# Editing an antibody Fv against an XRE family transcriptional regulator

The target was an XRE family transcriptional regulator from an unclassified Mesorhizobium, possibly a single domain of it.

Target sequence: MIDEFDLSQQRRAMFALQHERRRIAMPISDMELKSGVAMNSFYAWHGGLREPTLGCLVAVAQTLGFDIIMRRRKA

Starting Fv, numbered sequentially along each chain: VH: QVQLVQSGAEVKKPGSSVKVSCKASGGIFRDDIISWVRQAPGQGLEWMGSISVLYGKANYAQKFQGRVTITADESTSTAYMELSSLRSEDTAVYYCAREGYYGFEHWGQGTLVTVSS VL: DIQMTQSPSSVSASVGDRVTITCRASQGIYDFLNWYQQKPGKAPKLLIYAANNLQSGVPSRFSGSGSGTDFTLTISSLQPEDFATYYCQQSLNWFTFGQGTKVEIK

Here is the predicted structure of the unmutated complex.
């Protein structure tokens, strides 16, 4: 199981979050309540129609057990 | 590396039940989501349901709600699909598949279930 | 349930031909659309995920496009090993497969 996802690959990261929701058997309604983010917004991030605000992305990620971290790049 | 090996073909009478097994190897089973897909002869693919192994929680396609039960046994790394009240139109090859991040990346070999009077 | 409709039901083509298969969802599914290939007697194989991403090991002659309700799988130059049945699958709300498109040798 992959524990880290590169957010520069936004679509892949969004699909990983959706897979994690299914893996932990979290209903859509629970994810909406806990994250405060409507699932239609989350799905739009996948299609590239909209980009998430940082706060919304953090809320969804933390609801699913992920943290968002800024890491110093290596040359 | 991930392998899904299913139980052998079965012949069943209408009104009975069938339970097909799917043994996983080459991974960490408790992290798996296992889906079941059937295909009647000459027909397309039909998703039946999925199970989160970690939580033991199954979700079913509406068509099969009430007739299908999907379970998992962590101690044997085996998922099961049981279909009850069998009818002739339930004759199909039944596949298990491991759900990846995007789709069904690994499939079992299929199990033919024949329902005949 | 989200219904998936494929066109055509079958296509007869020659090696080297460009083949286009379409898939239409009964409601918007963003880019939650996969394509599978299935050969007789074998389990399906994932080809394309998220509408237009090639699965590892899939030849570059396969491509996917579309979003929302209308999606296309294209094989740019058909090869002998590409004669198979192709299925689309929505993955937005659980899963639904299209009815399949059989690609046959002419």
């Amino acid at each position: 199981m992959i524990d880290e996802f590169d957010l520069s690959q936004q679509r892949r990261a969004m699909f990983a979050l959706q897979h994690e929701r299914r893996r932990i058997a979290m209903p859509i309604s629970d994810m909406e309540l806990k994250s405060g983010v409507a699932m239609n917004s989350f799905y739009a991030w996948h299609g590239g129609l909209r980009e998430p605000t940082l706060g919304c992305l953090v809320a969804v990620a933390q609801t699913l057990g992920f943290d968002i971290i800024m890491r110093r790049r290596k040359a | 590396q991930v392998q899904l090996v299913q139980s052998g073909a079965e012949v069943k009478k209408p009104g009975s039940s069938v339970k097909v097994s799917c043994k996983a190897s080459g991974g960490i089973f408790r992290d798996d989501i296992i889906s079941w897909v059937r295909q009647a002869p000459g027909q397309g693919l039909e998703w039946m349901g999925s199970i989160s192994v970690l939580y033991g929680k199954a979700n079913y396609a509406q068509k099969f709600q009430g007739r299908v039960t999907i379970t998992a046994d962590e101690s044997t790394s085996t998922a099961y699909m049981e279909l009850s009240s069998l009818r002739s139109e339930d004759t199909a090859v039944y596949y298990c598949a491991r759900e990846g991040y995007y789709g069904f990346e690994h499939w079992g070999q299929g199990t033919l279930v024949t329902v005949s009077s | 349930d989200i219904q998936m409709t494929q066109s055509p039901s079958s296509v007869s083509a020659s090696v080297g031909d460009r083949v286009t298969i379409t898939c239409r969802a009964s409601q918007g599914i963003y880019d939650f659309l996969n394509w599978y290939q299935q050969k007789p007697g074998k389990a399906p194989k994932l080809l394309i995920y998220a509408a237009n991403n090639l699965q590892s090991g899939v030849p570059s002659r396969f491509s996917g496009s579309g979003s929302g309700t209308d999606f296309t799988l294209t094989i740019s130059s058909l090869q002998p090993e590409d004669f198979a049945t192709y299925y689309c699958q929505q993955s937005l709300n659980w899963f639904t497969f299209g009815q399949g498109t059989k690609v046959e040798i002419k």

All structures and changes in binding described here were computed by a model, and none was measured.

1. The first mutant had histidine in place of heavy-chain Tyr101 and methionine in place of light-chain Leu92, and predicted binding was essentially unchanged. In CDR-H3, histidine still lay against target Phe5, Ala16 and His19, but lost the tyrosine's packing and hydrogen bond with target Ile2. In CDR-L3, methionine kept the contact with target Tyr43 and added a backbone hydrogen bond to it, while light-chain Asp31 left target His46. Gains and losses may have cancelled. Neither edit was kept.

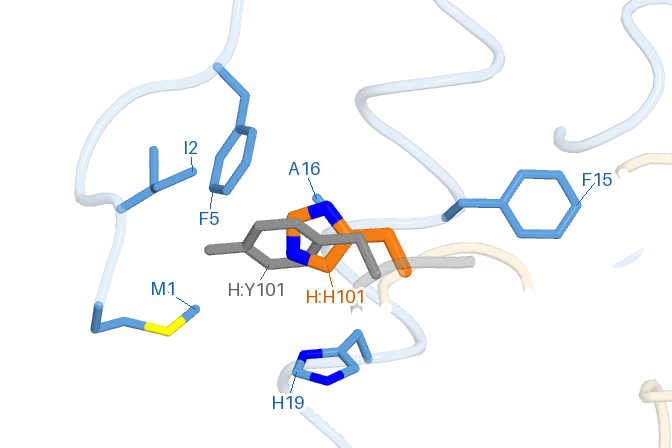
Histidine in place of heavy-chain Tyr101, with the old side chain gray, the new one orange, and target residues including Ile2, Phe5, Ala16 and His19 blue. Only one of the repeated predictions is pictured each time, with dashes for its possible hydrogen bonds; the description keeps to bonds found in a majority of the models.

2. Aspartate in place of heavy-chain Ser52 had a large negative predicted effect. This CDR-H2 serine had hydrogen-bonded to the backbone of target Arg23, and the mutant could not be placed reliably on the target. A small hydroxyl can approach a backbone closely, where a larger, charged carboxylate probably fitted poorly. Serine stayed.

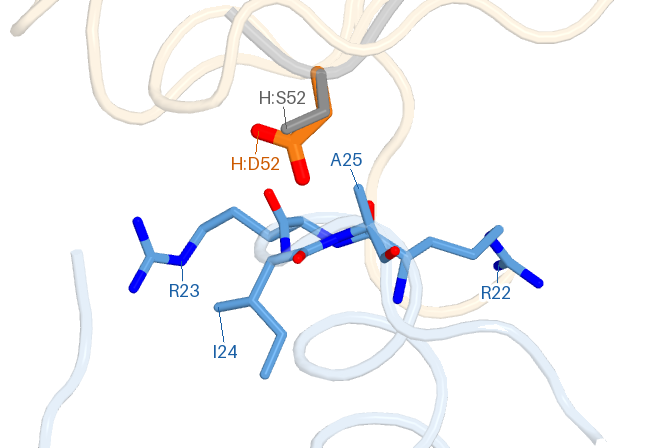
Aspartate in place of heavy-chain Ser52, overlaid on the parent's pose near target Arg22, Arg23 and Ile24.

3. With isoleucine in place of light-chain Leu92, predicted binding improved. Isoleucine lay against target Tyr43 as leucine had and added a backbone hydrogen bond to it, while light-chain Asp31 lost touch with target His46. Branching nearer the backbone may have settled the loop, but the methionine mutant had shown the same bond without a net gain, so the cause was uncertain. This mutant became the parent sequence.

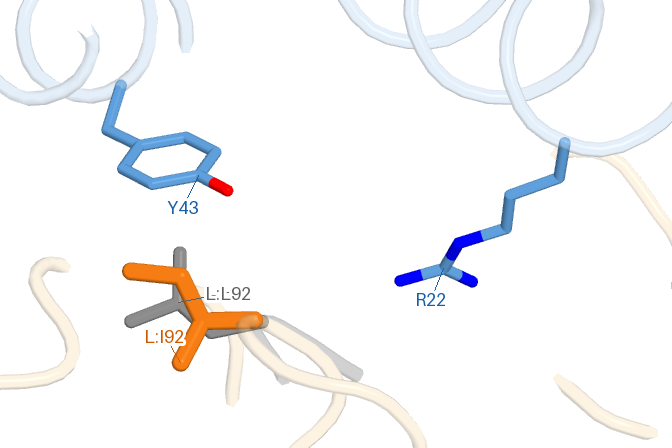
Isoleucine in place of light-chain Leu92, with target Arg22 and Tyr43.

4. Glycine in place of heavy-chain Asp31, together with asparagine in place of heavy-chain Ser52, sharply reduced predicted binding. No dependable complex emerged. In the parent sequence, Asp31 of CDR-H1 had touched target Met1 and formed a salt bridge with target Arg23, whose backbone Ser52 held. Glycine could not supply the charge and asparagine may have crowded the backbone, though their shares of the loss could not be separated. Both edits were dropped.

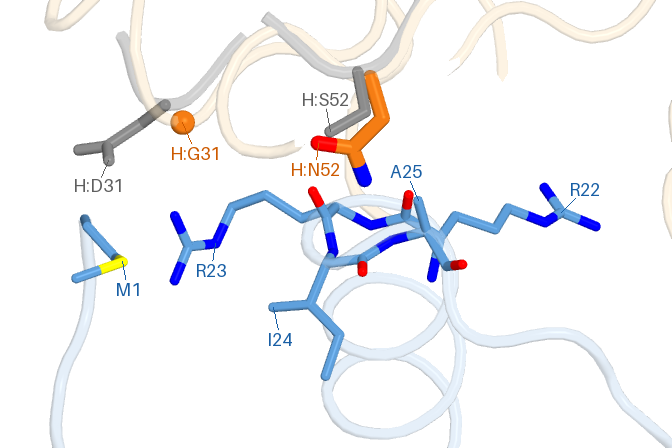
Glycine in place of heavy-chain Asp31 and asparagine in place of heavy-chain Ser52, overlaid on the parent's pose near target Met1 and Arg23.

5. The predicted effect of methionine in place of light-chain Phe32 was negative. The CDR-L1 ring had rested against target Phe15, Tyr43 and His46, and methionine did not reach Phe15. Light-chain Tyr30 also lost target Ala44 and Leu49, and light-chain Asn52 lost its hydrogen bond to target Arg11. New contacts, from light-chain Asp31 to target His46 and light-chain Tyr49 to target Phe15, did not compensate. A rigid ring seemed to suit this aromatic patch better than a flexible chain, and phenylalanine was retained.

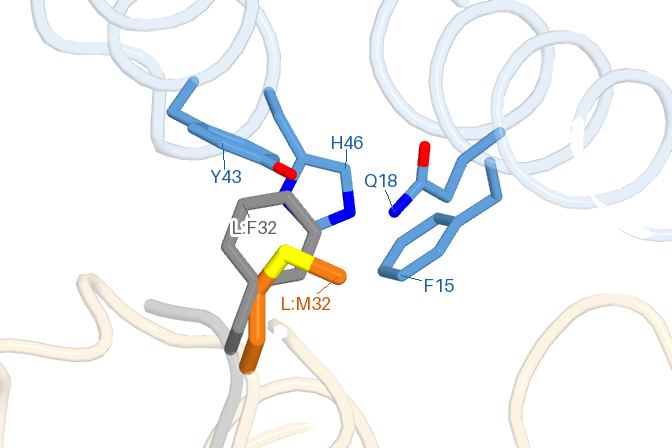
Methionine in place of light-chain Phe32, with target Phe15, Gln18, Tyr43 and His46.

6. Glutamine in place of light-chain Tyr30 reduced predicted binding. The CDR-L1 tyrosine had covered target Tyr43, Ala44 and Leu49 and hydrogen-bonded to the backbone of target Asn40. Glutamine kept only the Tyr43 contact, probably because a narrow, polar side chain made a poor cover for this largely nonpolar surface. The edit was discarded.

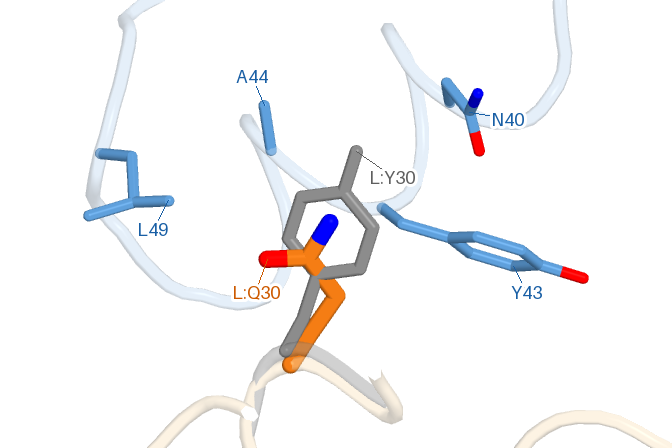
Glutamine in place of light-chain Tyr30, with target Asn40, Tyr43, Ala44 and Leu49.

7. When valine was put in place of heavy-chain Ile33 and proline in place of heavy-chain Tyr102, predicted binding was greatly reduced. In CDR-H1, the shorter valine retained target Arg22 and Arg23 but lost target His19. Proline still met target Phe15, and new packing appeared between heavy-chain Glu99 and target His19 and between light-chain Phe32 and target Gln18. These modest shifts did not account for so large a loss. Proline may have strained CDR-H3, but neither edit was tested alone, and neither was kept.

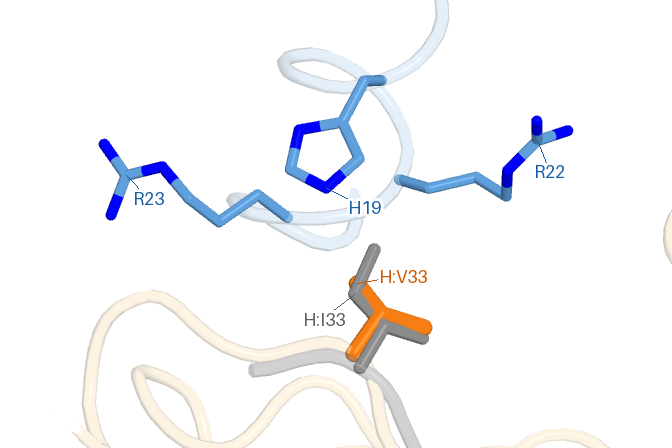
Valine in place of heavy-chain Ile33, with target His19, Arg22 and Arg23.

8. Tryptophan in place of heavy-chain Ile33 had a strongly negative predicted effect, leaving the binding arrangement uncertain. Isoleucine had nestled among target His19, Arg22 and Arg23, where a bulky indole probably lacked room. The parent sequence stood.

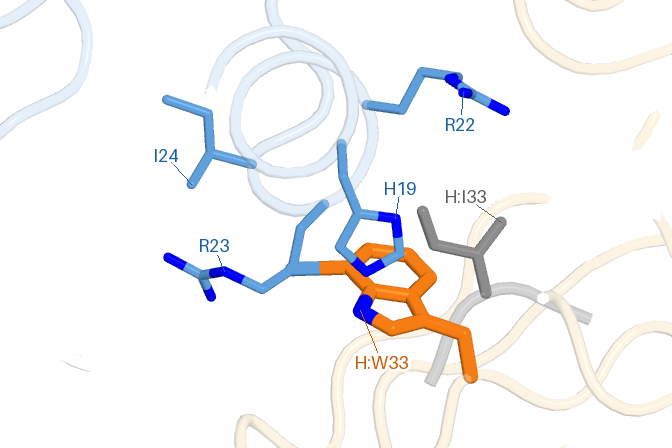
Tryptophan in place of heavy-chain Ile33, with target His19, Arg22, Arg23 and Ile24.

9. Predicted binding was about the same with tryptophan in place of light-chain Tyr30. The indole covered target Tyr43 and Ala44 and leaned on target Asn40, but gave up the hydrogen bond to that residue and the contact with target Leu49. Set beside the glutamine result, this suggested that a broad aromatic face mattered more than the hydroxyl. Tyrosine remained.

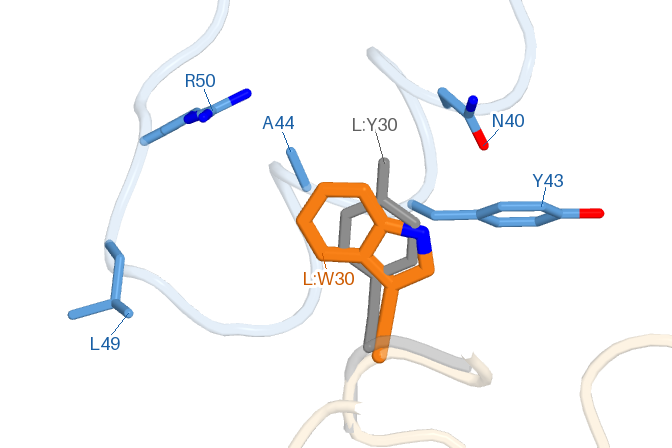
Tryptophan in place of light-chain Tyr30, with target Asn40, Tyr43, Ala44 and Leu49.

10. Methionine in place of light-chain Phe95 left predicted binding effectively unchanged. The CDR-L3 ring had lain against target Arg22, which methionine only grazed. That contact apparently contributed little, perhaps because other binder residues also held the arginine. The edit was not adopted.

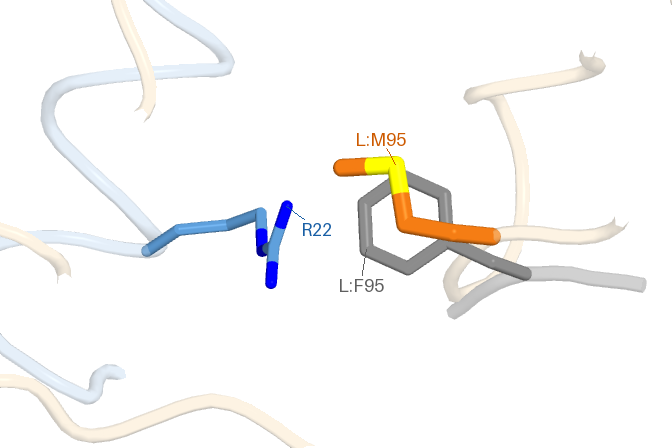
Methionine in place of light-chain Phe95, with target Arg22.

11. For tryptophan in place of heavy-chain Glu99 and leucine in place of heavy-chain Gly100, the predicted effect was large and negative, and no trustworthy pose was found. Glu99 had formed a salt bridge with target Arg22, while Gly100 had just brushed target His19. The pair removed a complementary charge and added considerable bulk to CDR-H3, either of which could have disrupted the fit. Both were set aside.

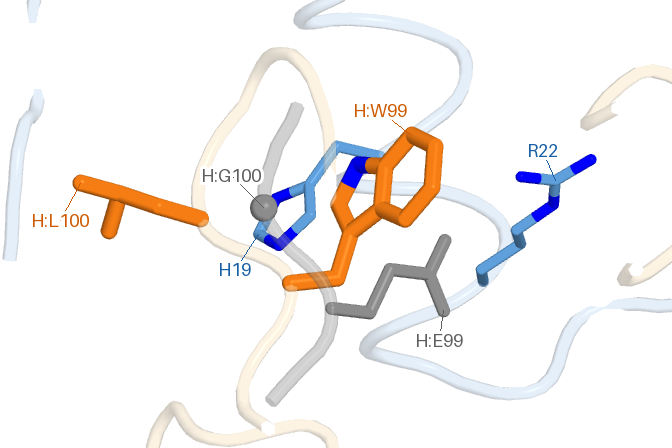
Tryptophan in place of heavy-chain Glu99 and leucine in place of heavy-chain Gly100, with target His19 and Arg22.

12. Aspartate in place of light-chain Asn53 improved predicted binding. The CDR-L2 asparagine had made only glancing contact with target Arg11, whereas aspartate formed a salt bridge with it. Because the two side chains are nearly the same shape, the added negative charge was the likely source of the gain. This mutant, which also carried light-chain Ile92, became the parent sequence.

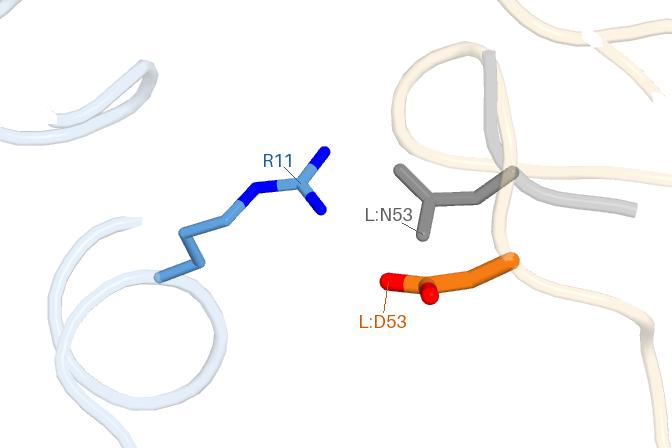
Aspartate in place of light-chain Asn53, with target Arg11.

13. Glutamine in place of light-chain Tyr30, now in the new parent sequence, again had a negative predicted effect. It retained target Tyr43 but lost target Ala44 and Leu49. This time the tyrosine had no hydrogen bond to target Asn40 to lose, which strengthened the inference that its value lay in packing. Tyrosine was kept.

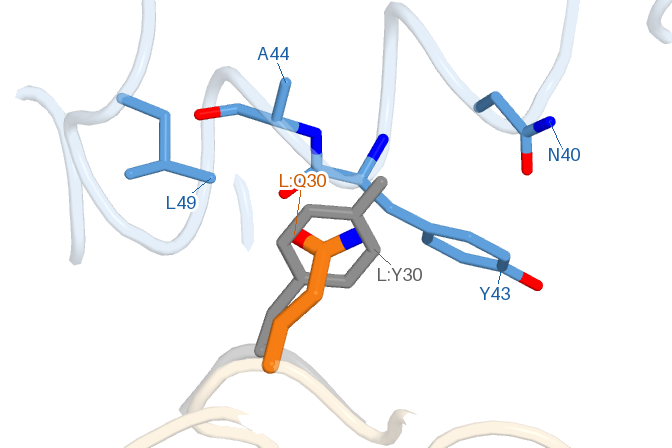
Glutamine in place of light-chain Tyr30, shown beside target Asn40, Tyr43, Ala44 and Leu49.

14. With isoleucine in place of light-chain Ser91, predicted binding was reduced. This CDR-L3 position had made a backbone hydrogen bond to target Arg22, and isoleucine exchanged it for packing against target Phe15. The branched side chain may have displaced the backbone, at a cost the new nonpolar contact did not repay. The edit was not carried forward.

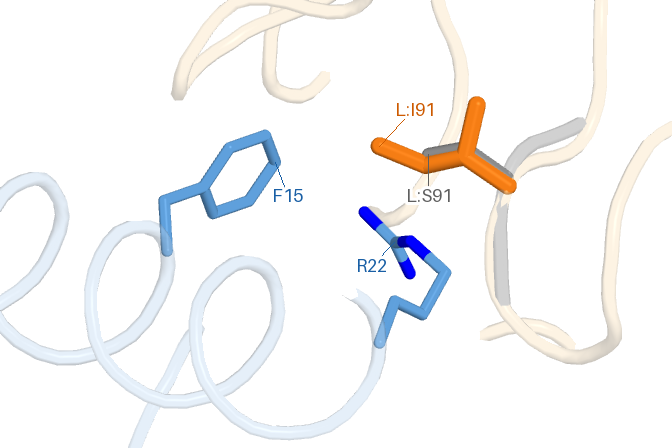
Isoleucine in place of light-chain Ser91, with target Phe15 and Arg22.

15. Isoleucine in place of heavy-chain Tyr101, combined with asparagine in place of light-chain Asp31, had a positive predicted effect. Isoleucine gave up target Ile2 and His19, kept target Phe5 and Ala16, and gained target Phe15. In CDR-L1, asparagine lost the aspartate's salt bridge to target Arg11, but settled against target Phe15 and His46 and hydrogen-bonded to the His46 backbone. Light-chain Ala50 also lost its backbone hydrogen bond to Arg11. Fuller enclosure of Phe15 may have outweighed these losses, especially with light-chain Asp53 available to pair with Arg11. Neither edit could be credited alone, and both entered the parent sequence.

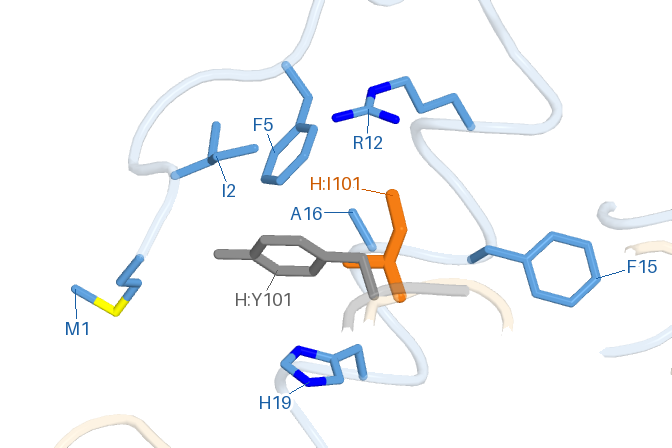
Isoleucine in place of heavy-chain Tyr101, with target residues including Ile2, Phe5, Phe15, Ala16 and His19.

16. Leucine in place of light-chain Ile92, restoring the starting residue, left predicted binding much as it was. Both isomers rested against target Tyr43. The earlier advantage of isoleucine therefore seemed to depend on the surrounding sequence, in a way the contacts did not explain. Isoleucine stayed.

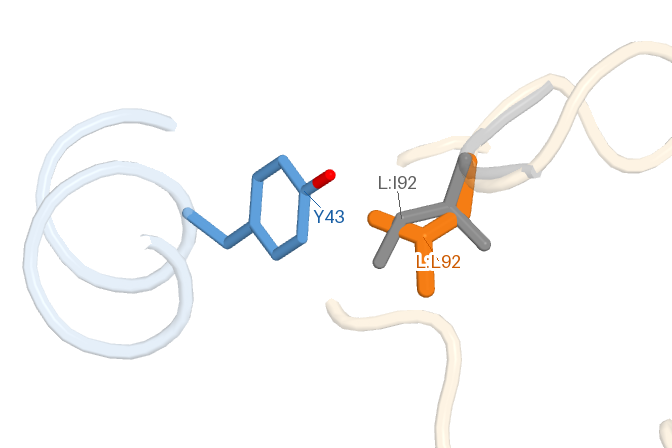
Leucine in place of light-chain Ile92, with target Tyr43.

The best design was the fifteenth mutant, carrying heavy-chain Ile101 and light-chain Asn31, Asp53 and Ile92. Its interface was modelled with confidence, and its predicted binding was greatly improved over the start.

Final sequence: VH: QVQLVQSGAEVKKPGSSVKVSCKASGGIFRDDIISWVRQAPGQGLEWMGSISVLYGKANYAQKFQGRVTITADESTSTAYMELSSLRSEDTAVYYCAREGIYGFEHWGQGTLVTVSS VL: DIQMTQSPSSVSASVGDRVTITCRASQGIYNFLNWYQQKPGKAPKLLIYAANDLQSGVPSRFSGSGSGTDFTLTISSLQPEDFATYYCQQSINWFTFGQGTKVEIK

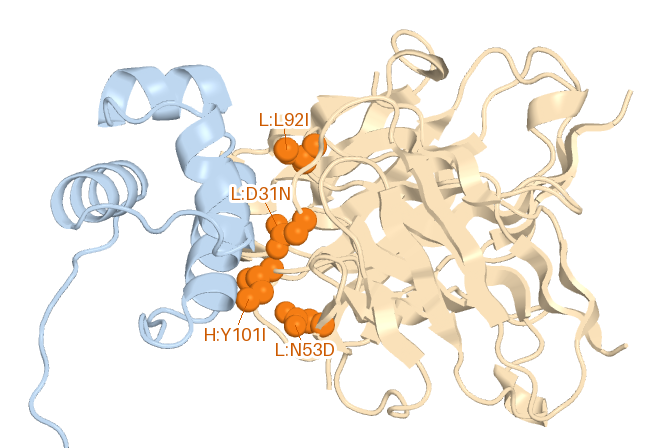
The whole final complex, with the target pale blue, the binder pale orange, and side chains that differ from the start as orange spheres.

The predictions favored acidic partners for the target's arginines: light-chain Asp53 for Arg11, heavy-chain Glu99 for Arg22 and heavy-chain Asp31 for Arg23, although only the first was tested by a single edit. Near target Arg22 and Arg23 they also favored a close fit, with small serines at heavy-chain 52 and light-chain 91 and a medium-sized isoleucine at heavy-chain 33.

On the target's aromatic surface, the predictions favored rings at light-chain 30 and 32 and an aliphatic side chain at light-chain 92, all meeting Tyr43. Heavy-chain Ile101 and light-chain Asn31 were favored as a pair, joining heavy-chain Tyr102 around target Phe15. Light-chain 95 tolerated methionine.

The edits to avoid, by these predictions, were added bulk at heavy-chain 33, larger or charged residues at heavy-chain 52, isoleucine at light-chain 91, and flexible chains in place of the CDR-L1 rings. Bulky residues at heavy-chain 99 and 100 together, and valine at heavy-chain 33 with proline at 102, were also strongly disfavored.